# A minibinder against ribosome-binding factor A

The surface this binder covers on bacterial ribosome-binding factor A runs from a helix and a charged loop, across exposed strands, to a hydrophobic stretch of helix near the C-terminus. Every structure and outcome described here is a computational prediction, and none comes from an experiment.

Target sequence: MPKRAEQIAEVIQRKLNDFFIREIEFPRDSLVTITNVRVTPDLKHAILLLSILPITKTGTVLKIITKRLGQARRFLSQQLTARQCPELKLAVDDFALKNRKIEKLLADIKKPESLN

Starting binder, 94 residues: SKEEKRIEELLKEIKEAEKELAKYAKERDFEGQKRTLERIIDLLGKIYGNDNVLIEVLRILLEEAKSAPELFNISYQTKILTRQAERELKRAQQ

Predicted complex (target, then binder):
């Protein structure tokens, strides 16, 4: 990957993970993080790979993040020294879902006893 | 309340461990980072319950982690849970 695109991707990943922690309240009992960022060679687009657990929360989490993408991009624009901030696109990182122990654990989830 | 004080103390310990984690990360001490993350996850287990599915997931991810990027991802995941606990504590105190 070009050195400039790699450097920008690392900054985007760190800054937007911090934004997520500070500014977004995700559903209770969910884990959401940006595990990787891919920046196109022309630096116009950045793909955020998201780890979302459990898988049943994926739709809700994507809607929450999508609603805040404009705010996230404005925050990121203030953090970058580049003239142009890339457009942000979301993708799902299913690496943790391929883990056999984690897959079994999540597949066995029932409604929590402590609900209401 | 006693429960609120217990959670406040656990969150304080997590914040102190996060400083220690940053130190080991700066030193590039992988085993120090891993031990410190294990402590953070144990403290979160005392808040969320040790049988909480996400706590168990974090233990598996940490046990299997072999690289600094994996540890960074786990640290962000623990910060999400820590932040959620802080928000819930703040709401309970109002």
């Amino acid at each position: 990957m070009p050195k400039r695109a790699e450097q920008i991707a690392e900054v985007i990943q760190r800054k937007l993970n911090d934004f997520f922690i500070r500014e977004i309240e995700f559903p209770r009992d969910s884990l959401v993080t940006i595990t990787n960022v891919r920046v196109t060679p022309d630096l116009k687009h950045a793909i955020l790979l998201l780890s979302i657990l459990p898988i049943t929360k994926t739709g809700t989490v994507l809607k929450i993040i999508t609603k805040r993408l404009g705010q996230a991009r404005r925050f990121l624009s203030q953090q970058l020294t580049a003239r142009q901030c890339p457009e942000l696109k979301l993708a799902v990182d299913d690496f943790a879902l391929k883990n056999r122990k984690i897959e079994k654990l999540l597949a066995d989830i029932k409604k929590p006893e402590s609900l209401n | 309340s006693k429960e609120e004080k217990r959670i406040e103390e656990l969150l304080k310990e997590i914040k102190e461990a996060e400083k220690e984690l940053a130190k080991y990360a700066k030193e590039r001490d992988f085993e120090g980072q891993k031990r410190t993350l294990e402590r953070i996850i144990d403290l979160l287990g005392k808040i969320y319950g040790n049988d909480n599915v996400l706590i168990e997931v974090l233990r598996i991810l940490l046990e299997e982690a072999k690289s600094a990027p994996e540890l960074f991802n786990i640290s962000y995941q623990t910060k999400i849970l820590t932040r959620q606990a802080e928000r819930e504590l703040k709401r309970a105190q109002q």

Helix 3 of the binder lies against the target's I102, L105 and I109 and reaches over to D29, S30 and L31. Helix 4 runs from the target's T35, past I21, to the loop carrying E25 and R28. Every mutation is in the binder, and each candidate is built from and compared with the working design, the best one so far.

## The target's charged loop

How should a candidate carrying L54F and R87T rank against the starting design? Below it, in the prediction. In helix 3, L54 rests against the target's D29, S30 and L31, while R87 in helix 4 hydrogen-bonds to the target's I21 backbone and lies along E25. The candidate has no reliable placement, so its contacts are unknown. Threonine is probably too short to stand in for arginine, but the two mutations cannot be judged separately.

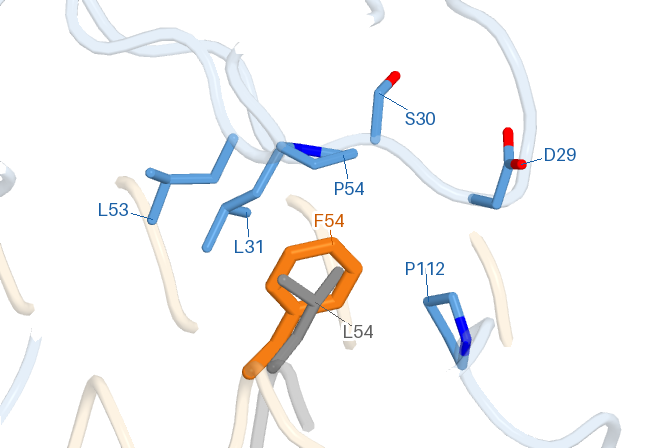
L54F near the target's D29, S30 and L31, with the old side chain gray, the new one orange and target residues blue. Here and below, any dashes link polar atoms that lie close in one sampled model; a bond that most other predictions lack is treated as absent in the text.

Do Q77S and R87E, both in helix 4, reduce binding? Yes, they are predicted to. Q77 touches the target's T33; serine hydrogen-bonds to it and also meets L31. E87 loses the bond to the target's I21 backbone and brings a negative charge close to E25, a plausible source of repulsion. The binder's Q84 also slips off R28, and new bonds from its N73 and Y76 to the target's Q13 and D18 do not rescue the candidate.

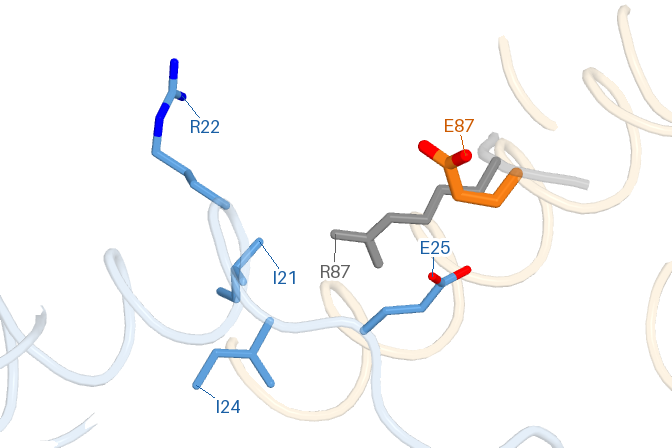
R87E beside the target's I21, R22, I24 and E25.

Does E88F impair binding? Yes, predicted binding is severely impaired. E88, late in helix 4, forms a salt bridge with the target's R28. Phenylalanine has no charge to offer that arginine, which may be why no dependable complex emerges. The starting sequence remains the working design.

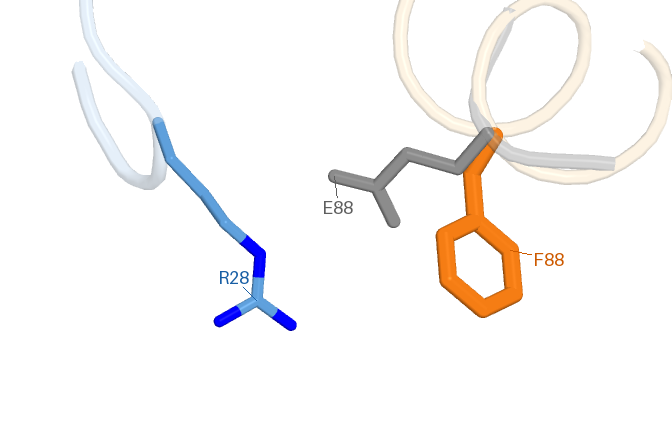
E88F, overlaid on the earlier design's pose, with the target's R28.

## Helix 3 and the start of helix 4

Is the pairing of L54F with Y76D harmful or helpful to the complex? Helpful, by the calculation, and this candidate becomes the working design. F54 keeps the leucine's contacts with the target's D29, S30 and L31, and its larger ring also reaches L53. In helix 4, Y76 lies against the target's N17 and I21, whereas the smaller aspartate hydrogen-bonds to N17.

Other binder residues adjust. N73 gains hydrogen bonds to the target's Q13 and T35 backbone, I80 trades F26 for L31, and L58 and Q84 ease away from L31 and R28 respectively. Neither mutation can claim the gain alone, but F54 is evidently acceptable here, which casts suspicion on R87T in the first candidate.

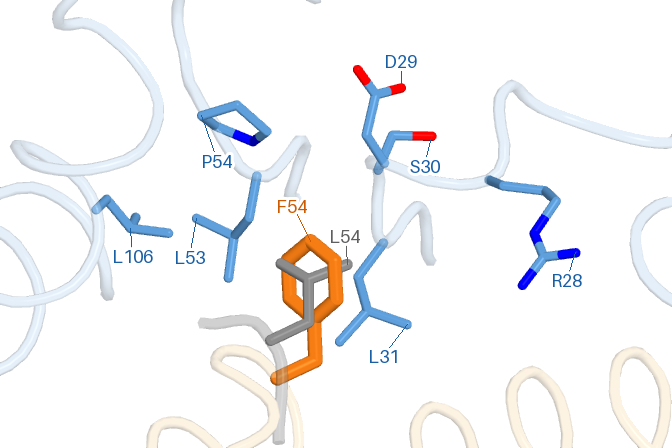
L54F among the target's D29, S30, L31 and L53.

Is E56K bad news for binding? Yes, the prediction is very bad news. E56 in helix 3 leans on the target's L105, and with lysine there the binder finds no convincing position. The target's helix carries several lysines, so reversing the charge may be unfavorable, though the L105 contact alone does not explain the loss.

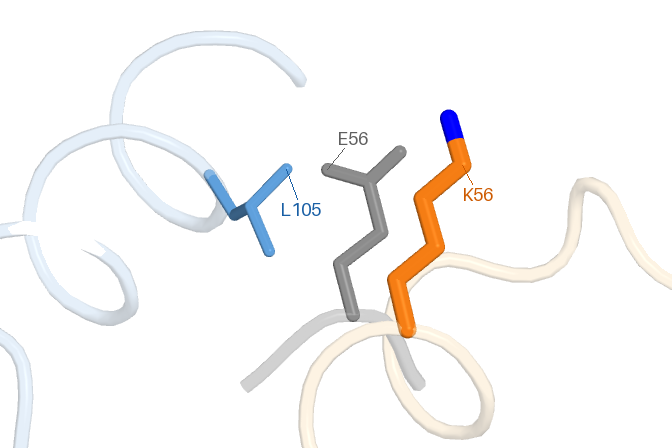
E56K next to the target's L105.

Where should a candidate with F54K and N73L rank against the working design? Far below it, as modelled, with no trustworthy arrangement of the two chains. Lysine puts a charge where F54 meets the target's L31 and L53. Leucine cannot make the hydrogen bonds that N73, early in helix 4, makes to the target's Q13 and T35 backbone. Either mismatch could account for the drop.

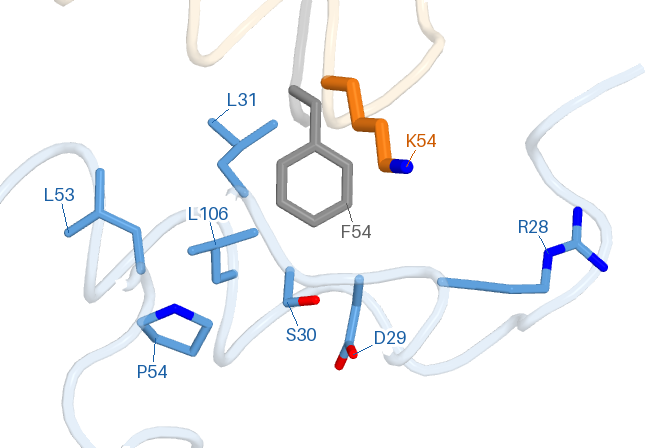
F54K near the target's D29, S30, L31 and L53.

## Along both binding helices

Does Q84A reduce binding? Yes, predicted binding falls sharply, and the placement becomes uncertain. In the working design, this helix 4 glutamine only grazes the target's R28, so its contacts do not explain the result. A residue that looks marginal is not necessarily free to change.

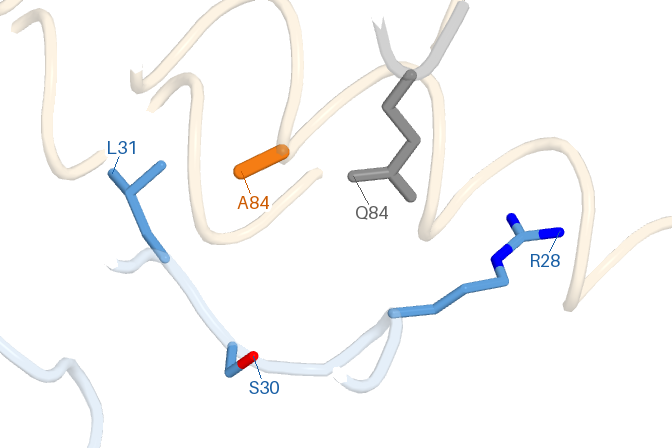
Q84A, overlaid on the earlier design's pose, near the target's R28, S30 and L31.

Do V57I and D76S impair binding? Yes, heavily in the model, which yields no credible complex. V57 in helix 3 sits against the target's I102, and isoleucine adds bulk there. Serine removes the carboxylate with which D76 bonds to the target's N17. Crowding, a lost polar contact or both could be responsible.

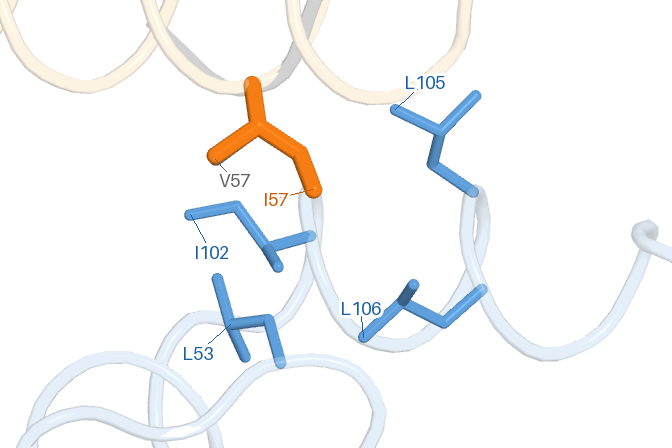
V57I among the target's L53, I102, L105 and L106.

Are I60D and Q77T together harmful or helpful? They are predicted to be very harmful, leaving the binder without a settled position. I60 in helix 3 covers the target's K101 and I102, and Q77 now touches L31 and T33. Aspartate might seem a partner for K101, but it swaps hydrophobic cover for a charge beside I102. The shorter threonine may also fall short of the strands, so the blame cannot be assigned.

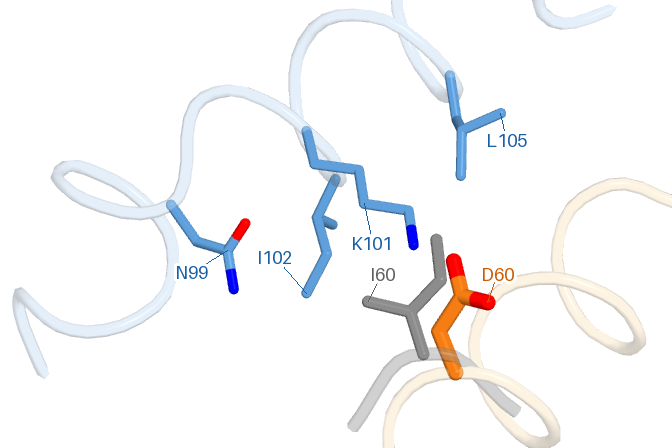
I60D near the target's N99, K101, I102 and L105.

Would R83L be bad news for binding? Yes, the computed loss is large, and the complex is no longer well defined. R83 in helix 4 lies against the target's I21, seemingly a good neighbor for leucine. The result suggests that arginine's length or polar tip matters as well as its hydrocarbon stem.

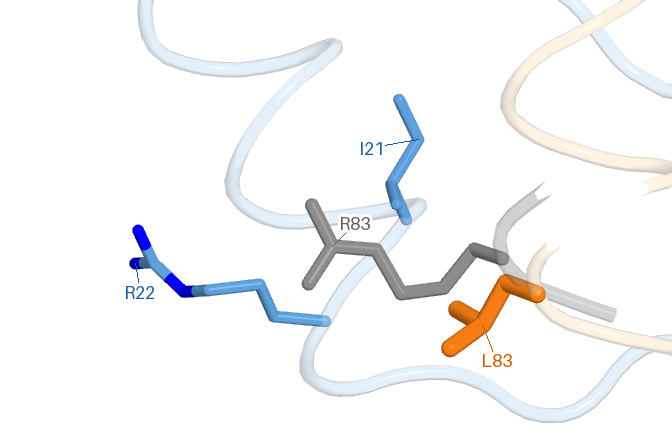
R83L beside the target's I21 and R22.

How should the E88Y candidate rank against the working design? Below it, according to the prediction. The salt bridge to the target's R28 disappears, and tyrosine only brushes that arginine. Both aromatic replacements at this position lose ground, which points to the negative charge as the useful feature.

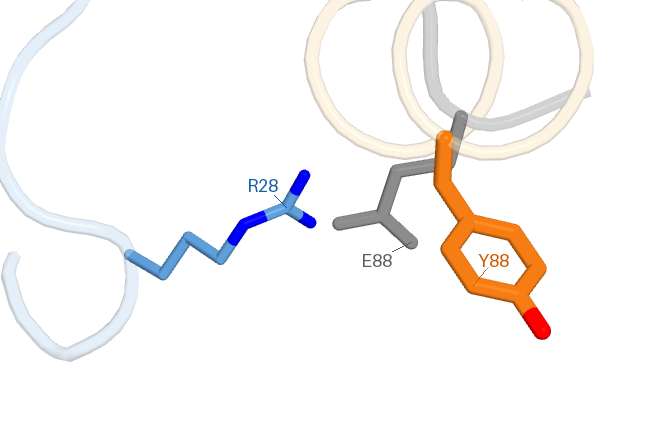
E88Y with the target's R28.

## The strands and their flanking helices

Does L58V reduce binding? No, it is predicted to increase it, and the mutation joins the working design. Leucine and valine at this helix 3 position both make only glancing contact with the target's L31. A smaller side chain may let its neighbors settle better, but the contacts show no clear cause.

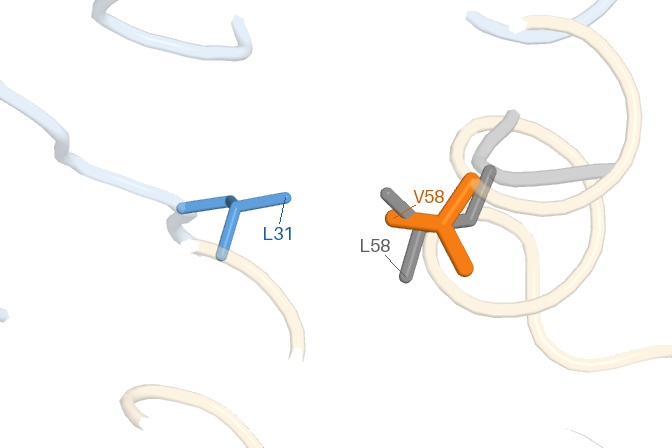
L58V near the target's L31.

Does N73E impair binding? Yes, modelled binding is greatly impaired. Glutamate still touches the target's T35 but loses asparagine's hydrogen bonds to Q13 and the T35 backbone. It is longer, charged and has no side-chain hydrogen to donate, so the neutral amide probably suits this spot better. That reading also fits the earlier candidate containing N73L.

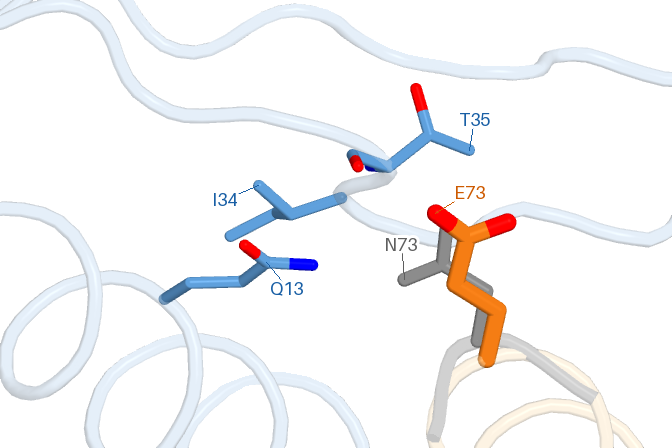
N73E beside the target's Q13, I34 and T35.

Is combining F54L with V57I harmful or helpful? Harmful, in the calculation. L54 touches the same target residues as the phenylalanine, namely D29, S30, L31 and L53, while I57 keeps I102 and adds L53. The contacts therefore do not explain the decline, and more contact need not mean a better fit. Both candidates containing V57I do worse, although neither tests it alone.

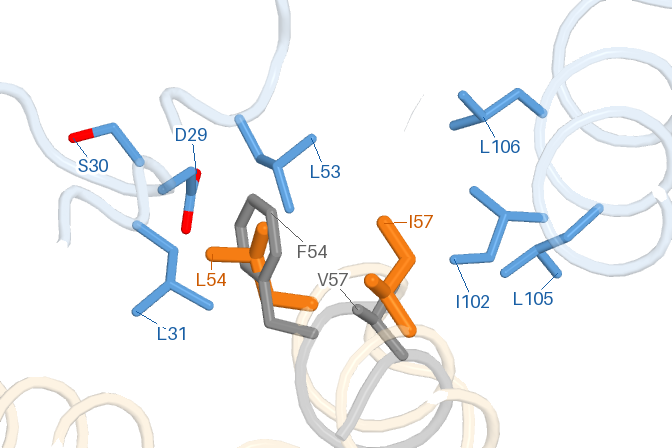
F54L and V57I with the target's L31, L53, I102 and L106.

Are V57N and R83K bad news for binding? Yes, they are expected to weaken it greatly, and no reliable binding mode is found. Asparagine puts a polar amide where V57 meets the target's I102. In the current working design, R83 both touches the target's I21 and hydrogen-bonds to its backbone; lysine keeps the charge but has less reach and a different bonding geometry. Either mutation could be costly.

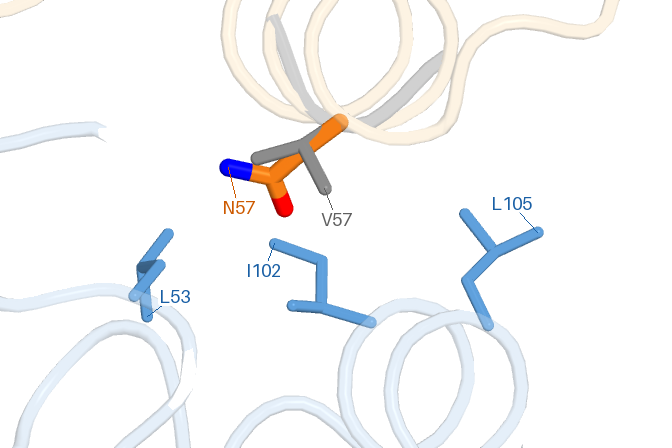
V57N, overlaid on the earlier design's pose, near the target's L53, I102 and L105.

Where should the E56I candidate rank against the working design? Far below it, in the prediction. Isoleucine retains the contact with the target's L105, and the binder's E63 even gains a salt bridge with K101, so the contacts leave the drop unexplained. Since lysine also fares badly here, glutamate's negative charge may matter more than hydrophobic contact with L105.

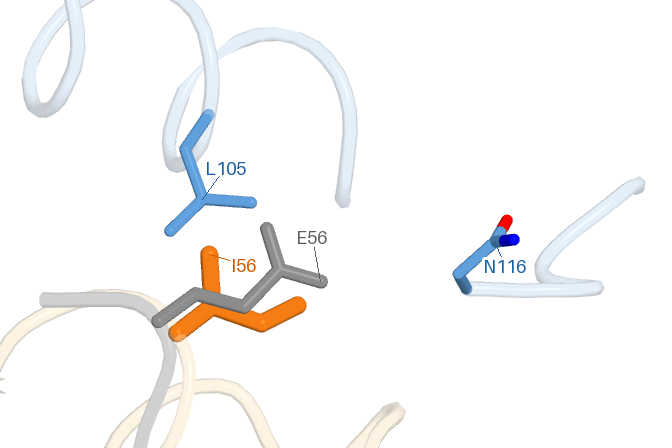
E56I near the target's L105 and N116.

Does I80M reduce binding? No, it greatly increases predicted binding, and the mutation is kept. I80, in the middle of helix 4, touches the target's I21, L31 and T33. Methionine gives up T33, keeps I21 and L31, and reaches F20 and F26. Its longer, flexible side chain probably fits this hydrophobic pocket better than branched isoleucine does. The binder's R87 also gains a hydrogen bond to the target's R22 backbone.

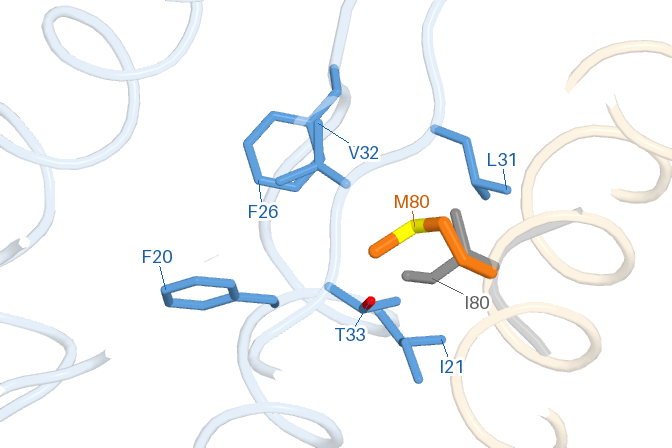
I80M among the target's F20, I21, F26, L31 and T33.

## The whole interface

The best design overall carries L54F, L58V, Y76D and I80M. Its interface is modelled with confidence, and it is predicted to bind far better than the starting design.

Final binder: SKEEKRIEELLKEIKEAEKELAKYAKERDFEGQKRTLERIIDLLGKIYGNDNVFIEVVRILLEEAKSAPELFNISDQTKMLTRQAERELKRAQQ

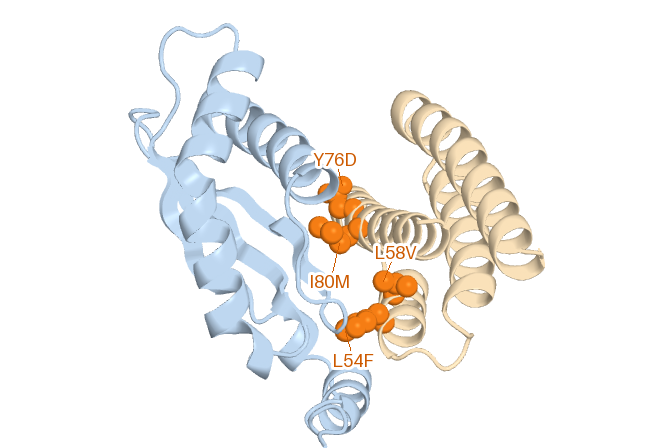
The final complex, with the target pale blue, the binder pale orange and the side chains that differ from the start shown as orange spheres.

## What this target wants from a binder

The predictions favor a hydrophobic center, above all a long, flexible methionine at binder position 80 reaching the target's F20, I21, F26 and L31. On helix 3, the binder's V53, V57, I60 and L61 cover the target's I102, L105 and I109, and valine is preferred to leucine at 58. F54 against the target's L31 and L53 and D76 bonding to N17 are favored as a pair.

Around that center, the predictions favor specific polar partners: the binder's N73 for the target's Q13 and T35, R83 and R87 for the backbone around I21 and R22, and E88 for R28. The binder's E56 and Q84 are also worth keeping, although their contacts do not show why.

The changes to avoid, on these predictions, are aromatic rings at 88, glutamate at 73, leucine at 83, alanine at 84, and lysine or isoleucine at 56. Polar or charged residues at 54, 57 and 60, extra bulk at 57, and threonine or glutamate at 87 also look unfavorable, though that evidence comes only from paired mutations.